# Editing a minibinder against a zinc-finger domain protein

The target is a transcription factor zinc-finger domain-containing protein from Actinomycetes.

Target sequence: MWLVECPSFWDQGLIRPLVTEHGKVVLMCDSCTAVWRTPSGIDEFDHVEPEAPEWSIGSDTHVRPGTTRWAELADVTSAGWGDLRWRELP

Starting binder sequence: QPHFPLAPYFFDPPFSELHSEIAREFRRAGGNVEAFLAALYDILGRAKTAEEREYVERIIADFKRVYQ

Modelled complex:
């Protein structure tokens, strides 16, 4: 599932919900891997780029490899984003 | 519209540090296909193991498939 096209870096990418090791749901571009903490931050370019070795996105939150997964409807619903216009992958 | 999904390589350990470097170069290239390819070949030339070379070669091949 995905929300909108990524507005940053390249003219491509789909912003998808991601479950972190902390149980939080964040939003990641499946192409450039930029991360937004909230949907409202997307249009404001309020993103971070997690990088090794910390993979930090701030607020003691990390998106470490092997510890994350793409979110499903239940995950985004539990995060309070179930009413957003989630789209199926092409 | 070309779509190169770099994130799946992020979820395919054990090459997370190498992926971090590749993702940074992808963002730095900012849509410039030739610049990103040049960065990928530079990273490939610095790879230390056969496994690292295969990882980068797979990314190069997949990227070319999308943008060629």
């Amino acid at each position: 599932m995905w929300l909108v096209e990524c507005p940053s870096f390249w003219d491509q990418g789909l912003i998808r919900p991601l479950v972190t090791e902390h149980g939080k749901v964040v939003l990641m571009c499946d192409s450039c891997t930029a991360v937004w903490r909230t949907p409202s931050g997307i249009d404001e370019f309020d993103h971070v780029e997690p990088e090794a070795p910390e993979w930090s996105i701030g607020s003691d939150t990390h998106v470490r490899p092997g510890t994350t997964r793409w979110a499903e409807l239940a995950d985004v619903t539990s995060a309070g984003w179930g009413d957003l216009r989630w789209r199926e992958l092409p | 519209q070309p779509h190169f999904p770099l994130a799946p390589y992020f979820f395919d350990p054990p090459f997370s540090e190498l992926h971090s470097e590749i993702a940074r170069e992808f963002r730095r290239a900012g849509g410039n296909v030739e610049a990103f390819l040049a960065a990928l070949y530079d990273i490939l030339g610095r790879a230390k193991t056969a496994e690292e070379r295969e990882y980068v070669e797979r990314i190069i091949a997949d990227f070319k498939r999308v943008y060629q």

Every structure and outcome here is a computed prediction, unconfirmed by experiment.

## 1. G31M

Is the G31M variant worth synthesizing if the goal is tighter binding?

No, it is predicted to bind worse than the starting design. Binder G31 sits in a loop and only grazes target W10, whereas methionine rests against that ring. The added contact does not explain the decline, though the loop may need the backbone freedom of glycine. The starting design remains the running best.

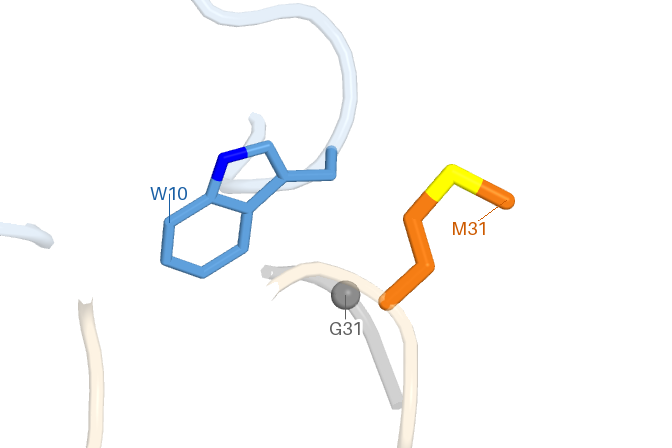
G31M beside target W10, with the old side chain in gray, the new one in orange and the target in blue. Only one of the repeated predictions is pictured each time, with dashes for its possible hydrogen bonds; the discussion ignores those that don't recur across predictions.

## 2. H3T

If H3T were adopted, would it be worth keeping for binding purposes?

No, predicted binding declines, and the edit is dropped. Binder H3, in the N-terminal loop, lies against target L14 and hydrogen-bonds to target D30. Threonine instead touches target Q12 and bonds to the backbone of target D11 and Q12. Binder L6 gains a backbone bond with target S31, but binder S20, F26 and R27 in helix 2 each lose contact with part of the target. The new bonds seem a poor trade for what is lost.

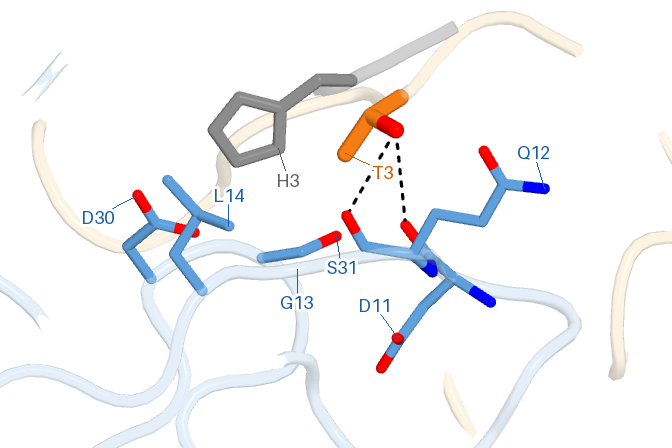
H3T among target D11, Q12, L14 and D30.

## 3. P14K

Does the P14K variant gain or lose affinity compared with the running best?

It loses predicted affinity, so proline stays. Neither residue makes a lasting target contact from this loop position. Nearby, binder P13 comes to touch target P65, while binder E17 leaves target A52. The effect is probably indirect: the rigid proline may help shape the loop leading into helix 2.

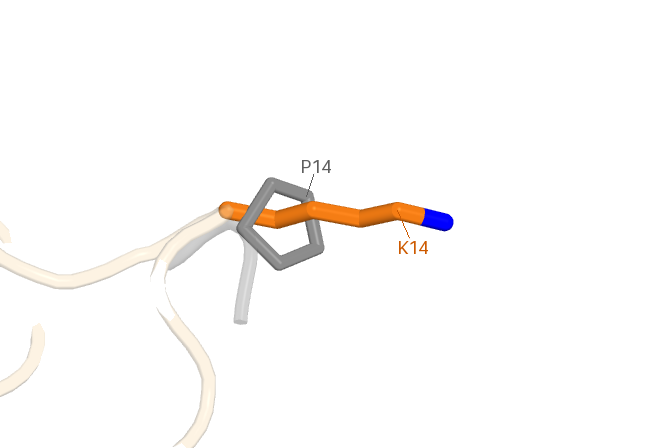
P14K, with no target residue near enough to be drawn.

## 4. R27F

Would R27F likely compromise the binder's hold on the target?

Yes, the modelled hold is far weaker, and arginine stays. From helix 2, binder R27 forms a salt bridge with target E51, hydrogen-bonds to target T33 and the backbone of target C32, and lies along target C32 and E49. Phenylalanine gives all this up and merely brushes target S8. Binder E17 and S20 also stop resting on target A52, and new bonds from binder F4 and Y67 to target D11 do not compensate. This acidic, polar patch appears to need the charge and hydrogen-bond donors that a phenyl ring lacks.

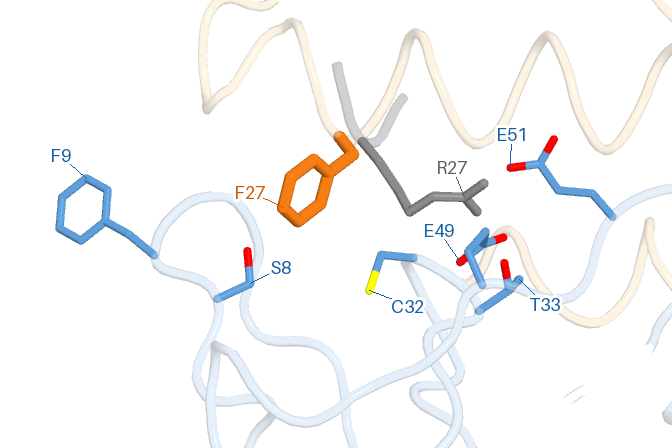
R27F with target S8, C32, T33, E49 and E51.

## 5. E54A

How would binding shift if the binder took on E54A?

It is predicted to weaken, so the edit is set aside. Binder position 54 lies in helix 4 and has no steady contact with the target as either glutamate or alanine. The contacts do not explain this result.

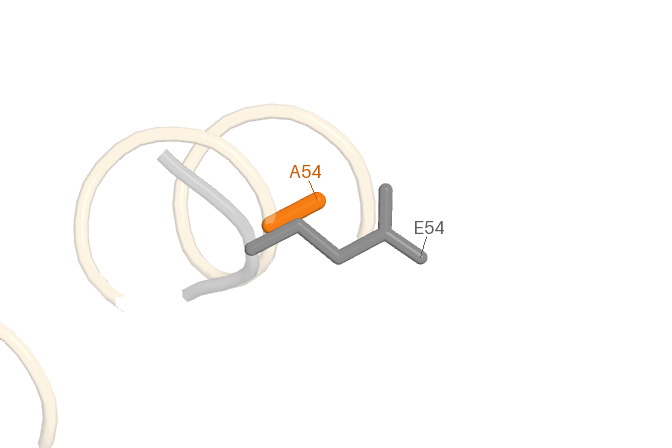
E54A, with no target residue within drawing range.

## 6. Q1M

How does the Q1M variant fare against the target compared with the running best?

It fares worse in the prediction, and the starting design still stands. Binder Q1, at the tip of the N-terminal loop, has no stable partner in that design, while methionine leans on target Q12. Why this hurts is unclear, although a nonpolar side chain may gain little beside a polar one at the end of a chain.

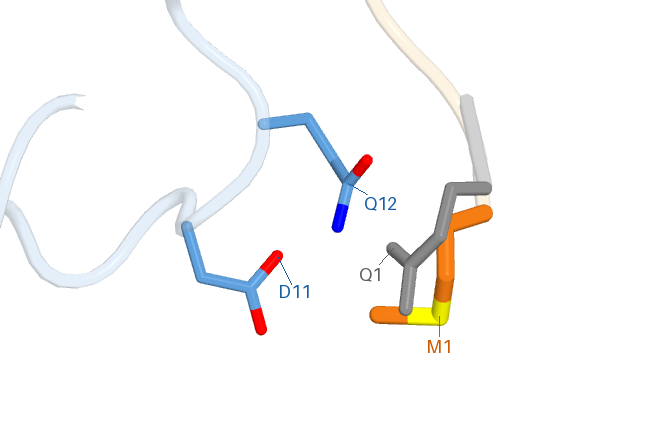
Q1M near target D11 and Q12.

## 7. P8E

Is the P8E variant worth making for tighter binding?

Yes, likely so, as predicted binding improves. Binder P8, in helix 1, only skims target D30. Glutamate forms a salt bridge with target R16 and a hydrogen bond with target W70. A carboxylate suits both the positive arginine and the indole NH of tryptophan, which probably accounts for the gain. The P8E variant becomes the running best.

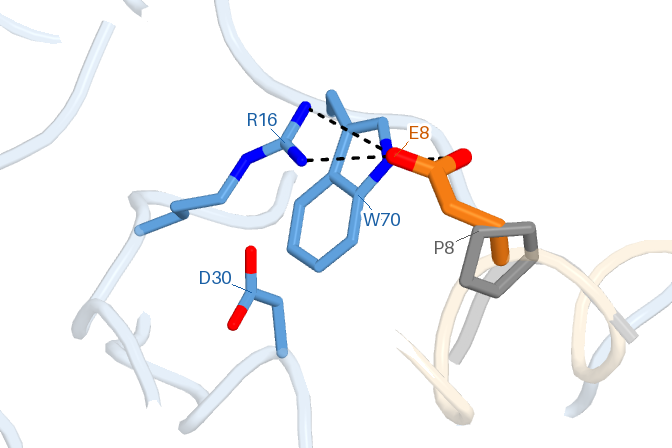
P8E with target R16, D30 and W70.

## 8. E8W

If E8W were adopted, would it be worth keeping?

No, computed binding declines, so glutamate stays. Tryptophan forfeits the salt bridge to target R16 and the hydrogen bond to target W70, making only glancing contact with them and with target D30. Binder F10 newly touches target M28, but that is not enough. Taken with the proline result, this suggests that binder position 8 rewards charge pairing and hydrogen bonding more than nonpolar bulk.

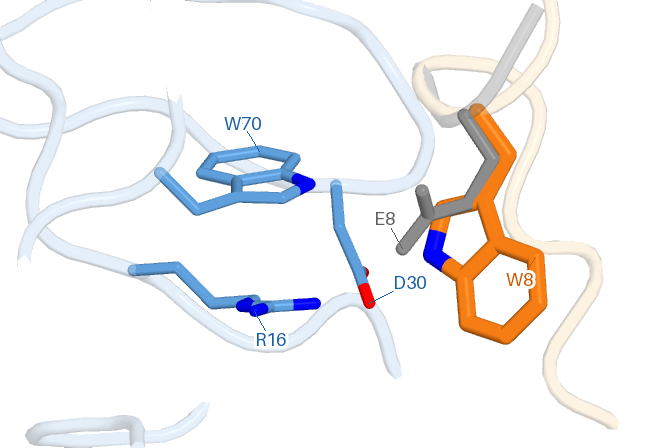
E8W with target R16, D30 and W70.

## 9. A7H

Does the A7H variant gain or lose affinity relative to the running best?

It gains predicted affinity. Binder A7, in helix 1, touches target D30 and W70 and shares a backbone-to-backbone hydrogen bond with that aspartate. Histidine keeps these contacts and extends to target M28 and T33, apparently filling room that alanine leaves empty.

Elsewhere, binder P5 meets target D30, binder P14 replaces binder F10 against target P65, and binder H3 loses touch with target Q12. The running best now carries A7H+P8E.

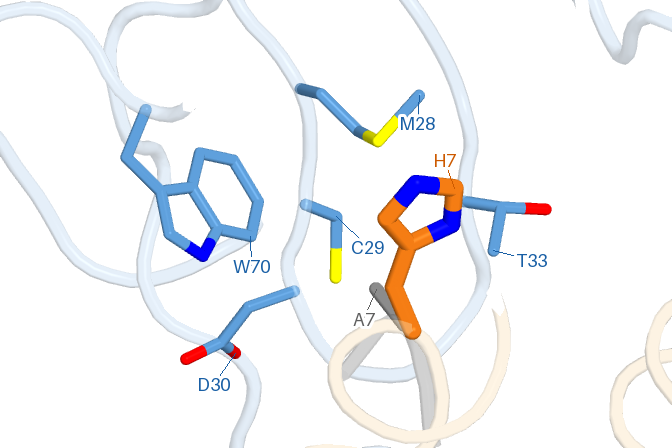
A7H among target M28, D30, T33 and W70.

## 10. H3R

Would H3R likely loosen the binder's hold on the target?

Unlikely; the predicted hold stays about the same. Arginine preserves this loop's contact with target L14, adds one with target Q12, and turns the hydrogen bond to target D30 into a salt bridge. It also brings positive charge close to target R16, so attraction and repulsion may cancel. Contacts elsewhere show a mix of gains and losses. Keeping target L14 and D30 engaged may be why arginine is tolerated where threonine is not. With no clear gain, the running best retains histidine.

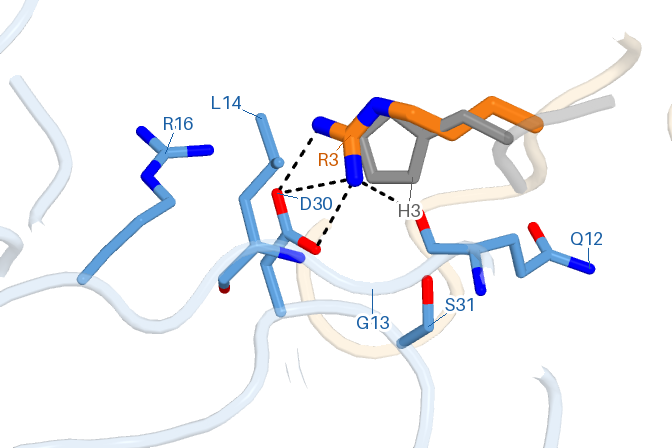
H3R near target Q12, L14, R16 and D30.

## 11. L6Y

How would binding to the target shift with L6Y?

It is predicted to weaken greatly, and leucine stays. Binder L6, in helix 1, sits against target S31 while its backbone bonds to the backbone of target D30. With tyrosine, the prediction gives no reliable placement, so there are no new contacts to interpret. One possibility is that the ring cannot fit where the two backbones come so close.

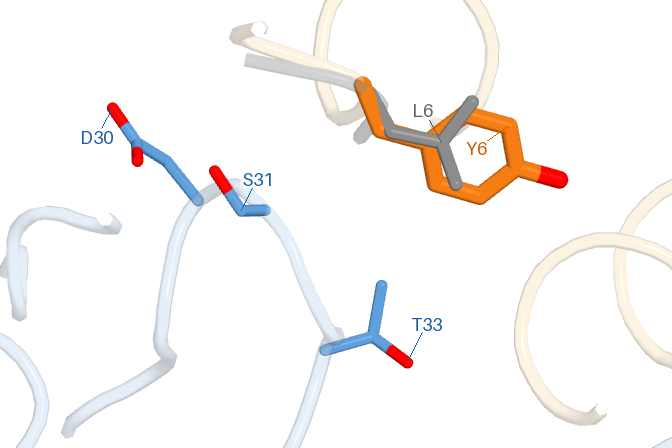
L6Y with target D30, S31 and T33.

## 12. F26E

How does the F26E variant fare compared with the running best?

It fares far worse in the prediction and is discarded. In the running best, binder F26 in helix 2 nestles among target W10, D11, S31 and C32. Glutamate keeps only target S31, to which it hydrogen-bonds. Binder F4 and Y67 pick up target Q12, but binder P5, F10 and F11 lose target D30, T33 and L18, respectively. Losing the broad aromatic surface is the likely cost, perhaps compounded by a negative charge near target D11.

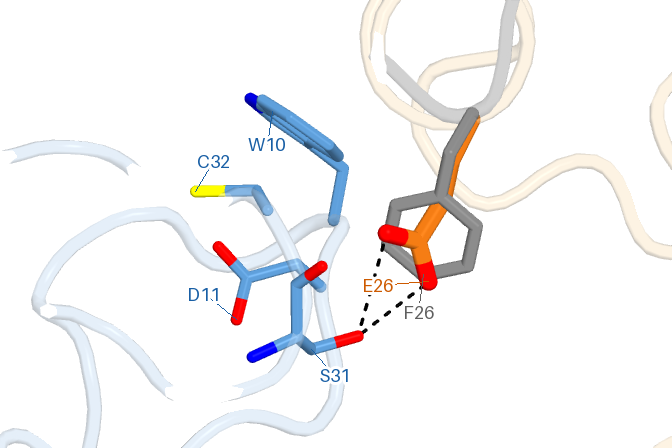
F26E among target W10, D11, S31 and C32.

## 13. F11I

Is the F11I variant worth synthesizing in pursuit of tighter binding?

No, it is expected to bind far worse, so phenylalanine stays. Binder F11, in helix 1, presses against the nonpolar side chains of target L18 and W70. Isoleucine reaches neither and only grazes target P65. Binder F10 gains target P65, while binder P5, E8 and P14 lose packing contacts. Hydrophobicity alone seems insufficient: the shorter, branched side chain probably cannot stand in for a flat ring.

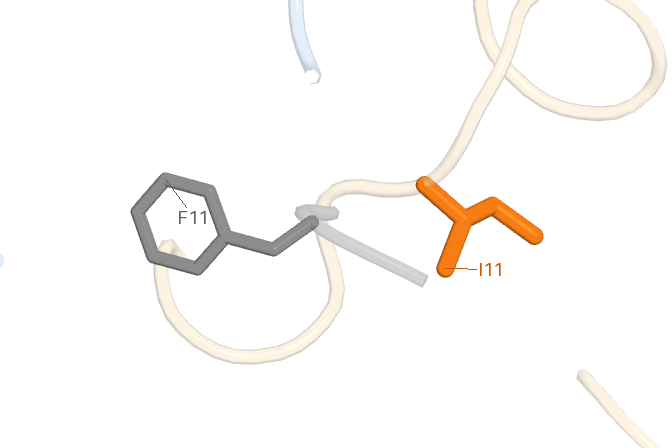
F11I, with the old binder laid onto the new pose and no target residue close enough to be drawn.

## 14. F26Y

If F26Y were adopted, would it earn its place for binding purposes?

Yes, predicted binding improves. Tyrosine keeps the ring in helix 2 against target W10, S31 and C32, and adds a hydrogen bond to target D11. Around target T33, binder H7 switches from simple contact to a hydrogen bond, binder R27 loses its bond, and binder F10 loses contact. Unlike glutamate, tyrosine supplies a polar group without giving up the ring, which plausibly explains their opposite outcomes. The running best now carries A7H+P8E+F26Y.

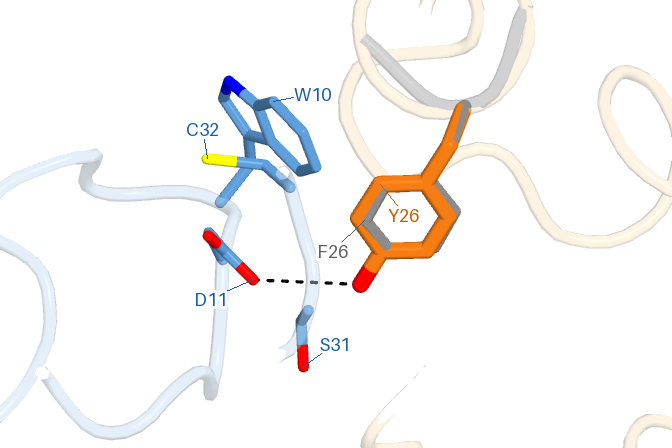
F26Y among target W10, D11, S31 and C32.

## 15. L6M

Does the L6M variant gain or lose affinity for the target?

It loses a great deal of predicted affinity, and leucine is retained. Methionine still touches target S31, but this position's backbone bond to target D30 disappears. Binder H3, P5 and H7 also lose their packing against target L14, D30 and M28, respectively. A new bond from binder H7 to the backbone of target D30, and contacts from binder F10 to target M28 and W55, do not make up for it. The branched shape of leucine may be what seats this end of helix 1.

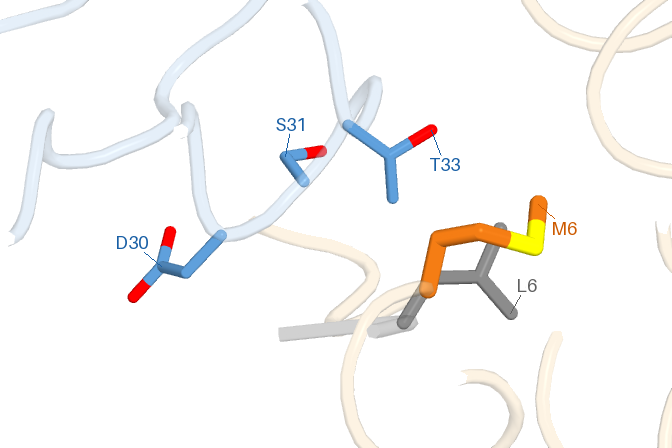
L6M with target D30, S31 and T33.

## 16. L6R

Would L6R likely compromise the binder's grip on the target?

Yes, the predicted grip is far weaker, and the running best is unchanged. Leucine has its contact with target S31 and its backbone bond to target D30, whereas the arginine variant cannot be placed with confidence, so no new contacts explain the loss. Since aromatic, flexible nonpolar and charged replacements all do badly, binder position 6 seems to depend on the size and shape of leucine.

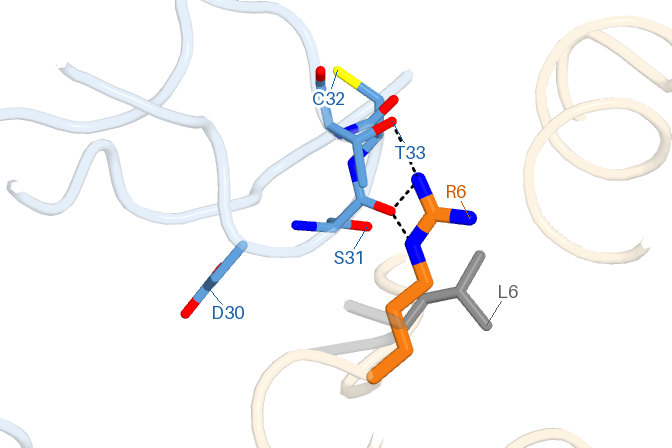
L6R with target D30, S31, C32 and T33.

## The best design

The best design overall carries A7H+P8E+F26Y. It is predicted to bind far better than the starting design, and its interface is modelled with confidence.

Final binder sequence: QPHFPLHEYFFDPPFSELHSEIAREYRRAGGNVEAFLAALYDILGRAKTAEEREYVERIIADFKRVYQ

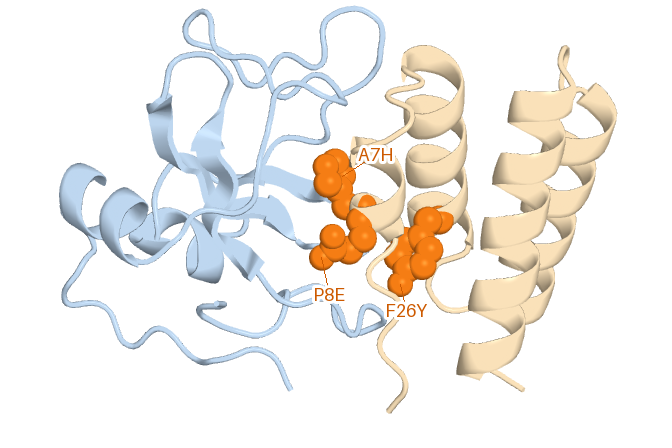
The whole final complex, with the target in pale blue, the binder in pale orange and the side chains of A7H+P8E+F26Y as orange spheres.

## What this target wants from a binder

In helix 1, the predictions favor backbone bonds from binder positions 6 and 7 to target D30, with leucine at 6 and a histidine at 7 that reaches target M28 and T33. They favor glutamate at binder position 8, facing target R16 and W70, and phenylalanine at binder position 11, against target L18 and W70.

In helix 2, they favor an aromatic ring at binder position 26 beside target W10, with tyrosine the best of those tried, probably for its bond to target D11. Arginine at binder position 27 suits acidic target E49 and E51. Binder S20 and R24 also engage this side of the site, though no variant tests them. In the N-terminal loop, binder position 3 accepts histidine or arginine, both of which reach target L14 and D30.

The predictions argue most strongly against replacing binder L6, removing the rings at binder positions 11 and 26, or trading binder R27 for a nonpolar ring. They also disfavor tryptophan at binder position 8 and methionine at binder positions 1 and 31, even though methionine adds contact. Binder P14 and E54 show that a residue without a steady target contact is not necessarily free to change.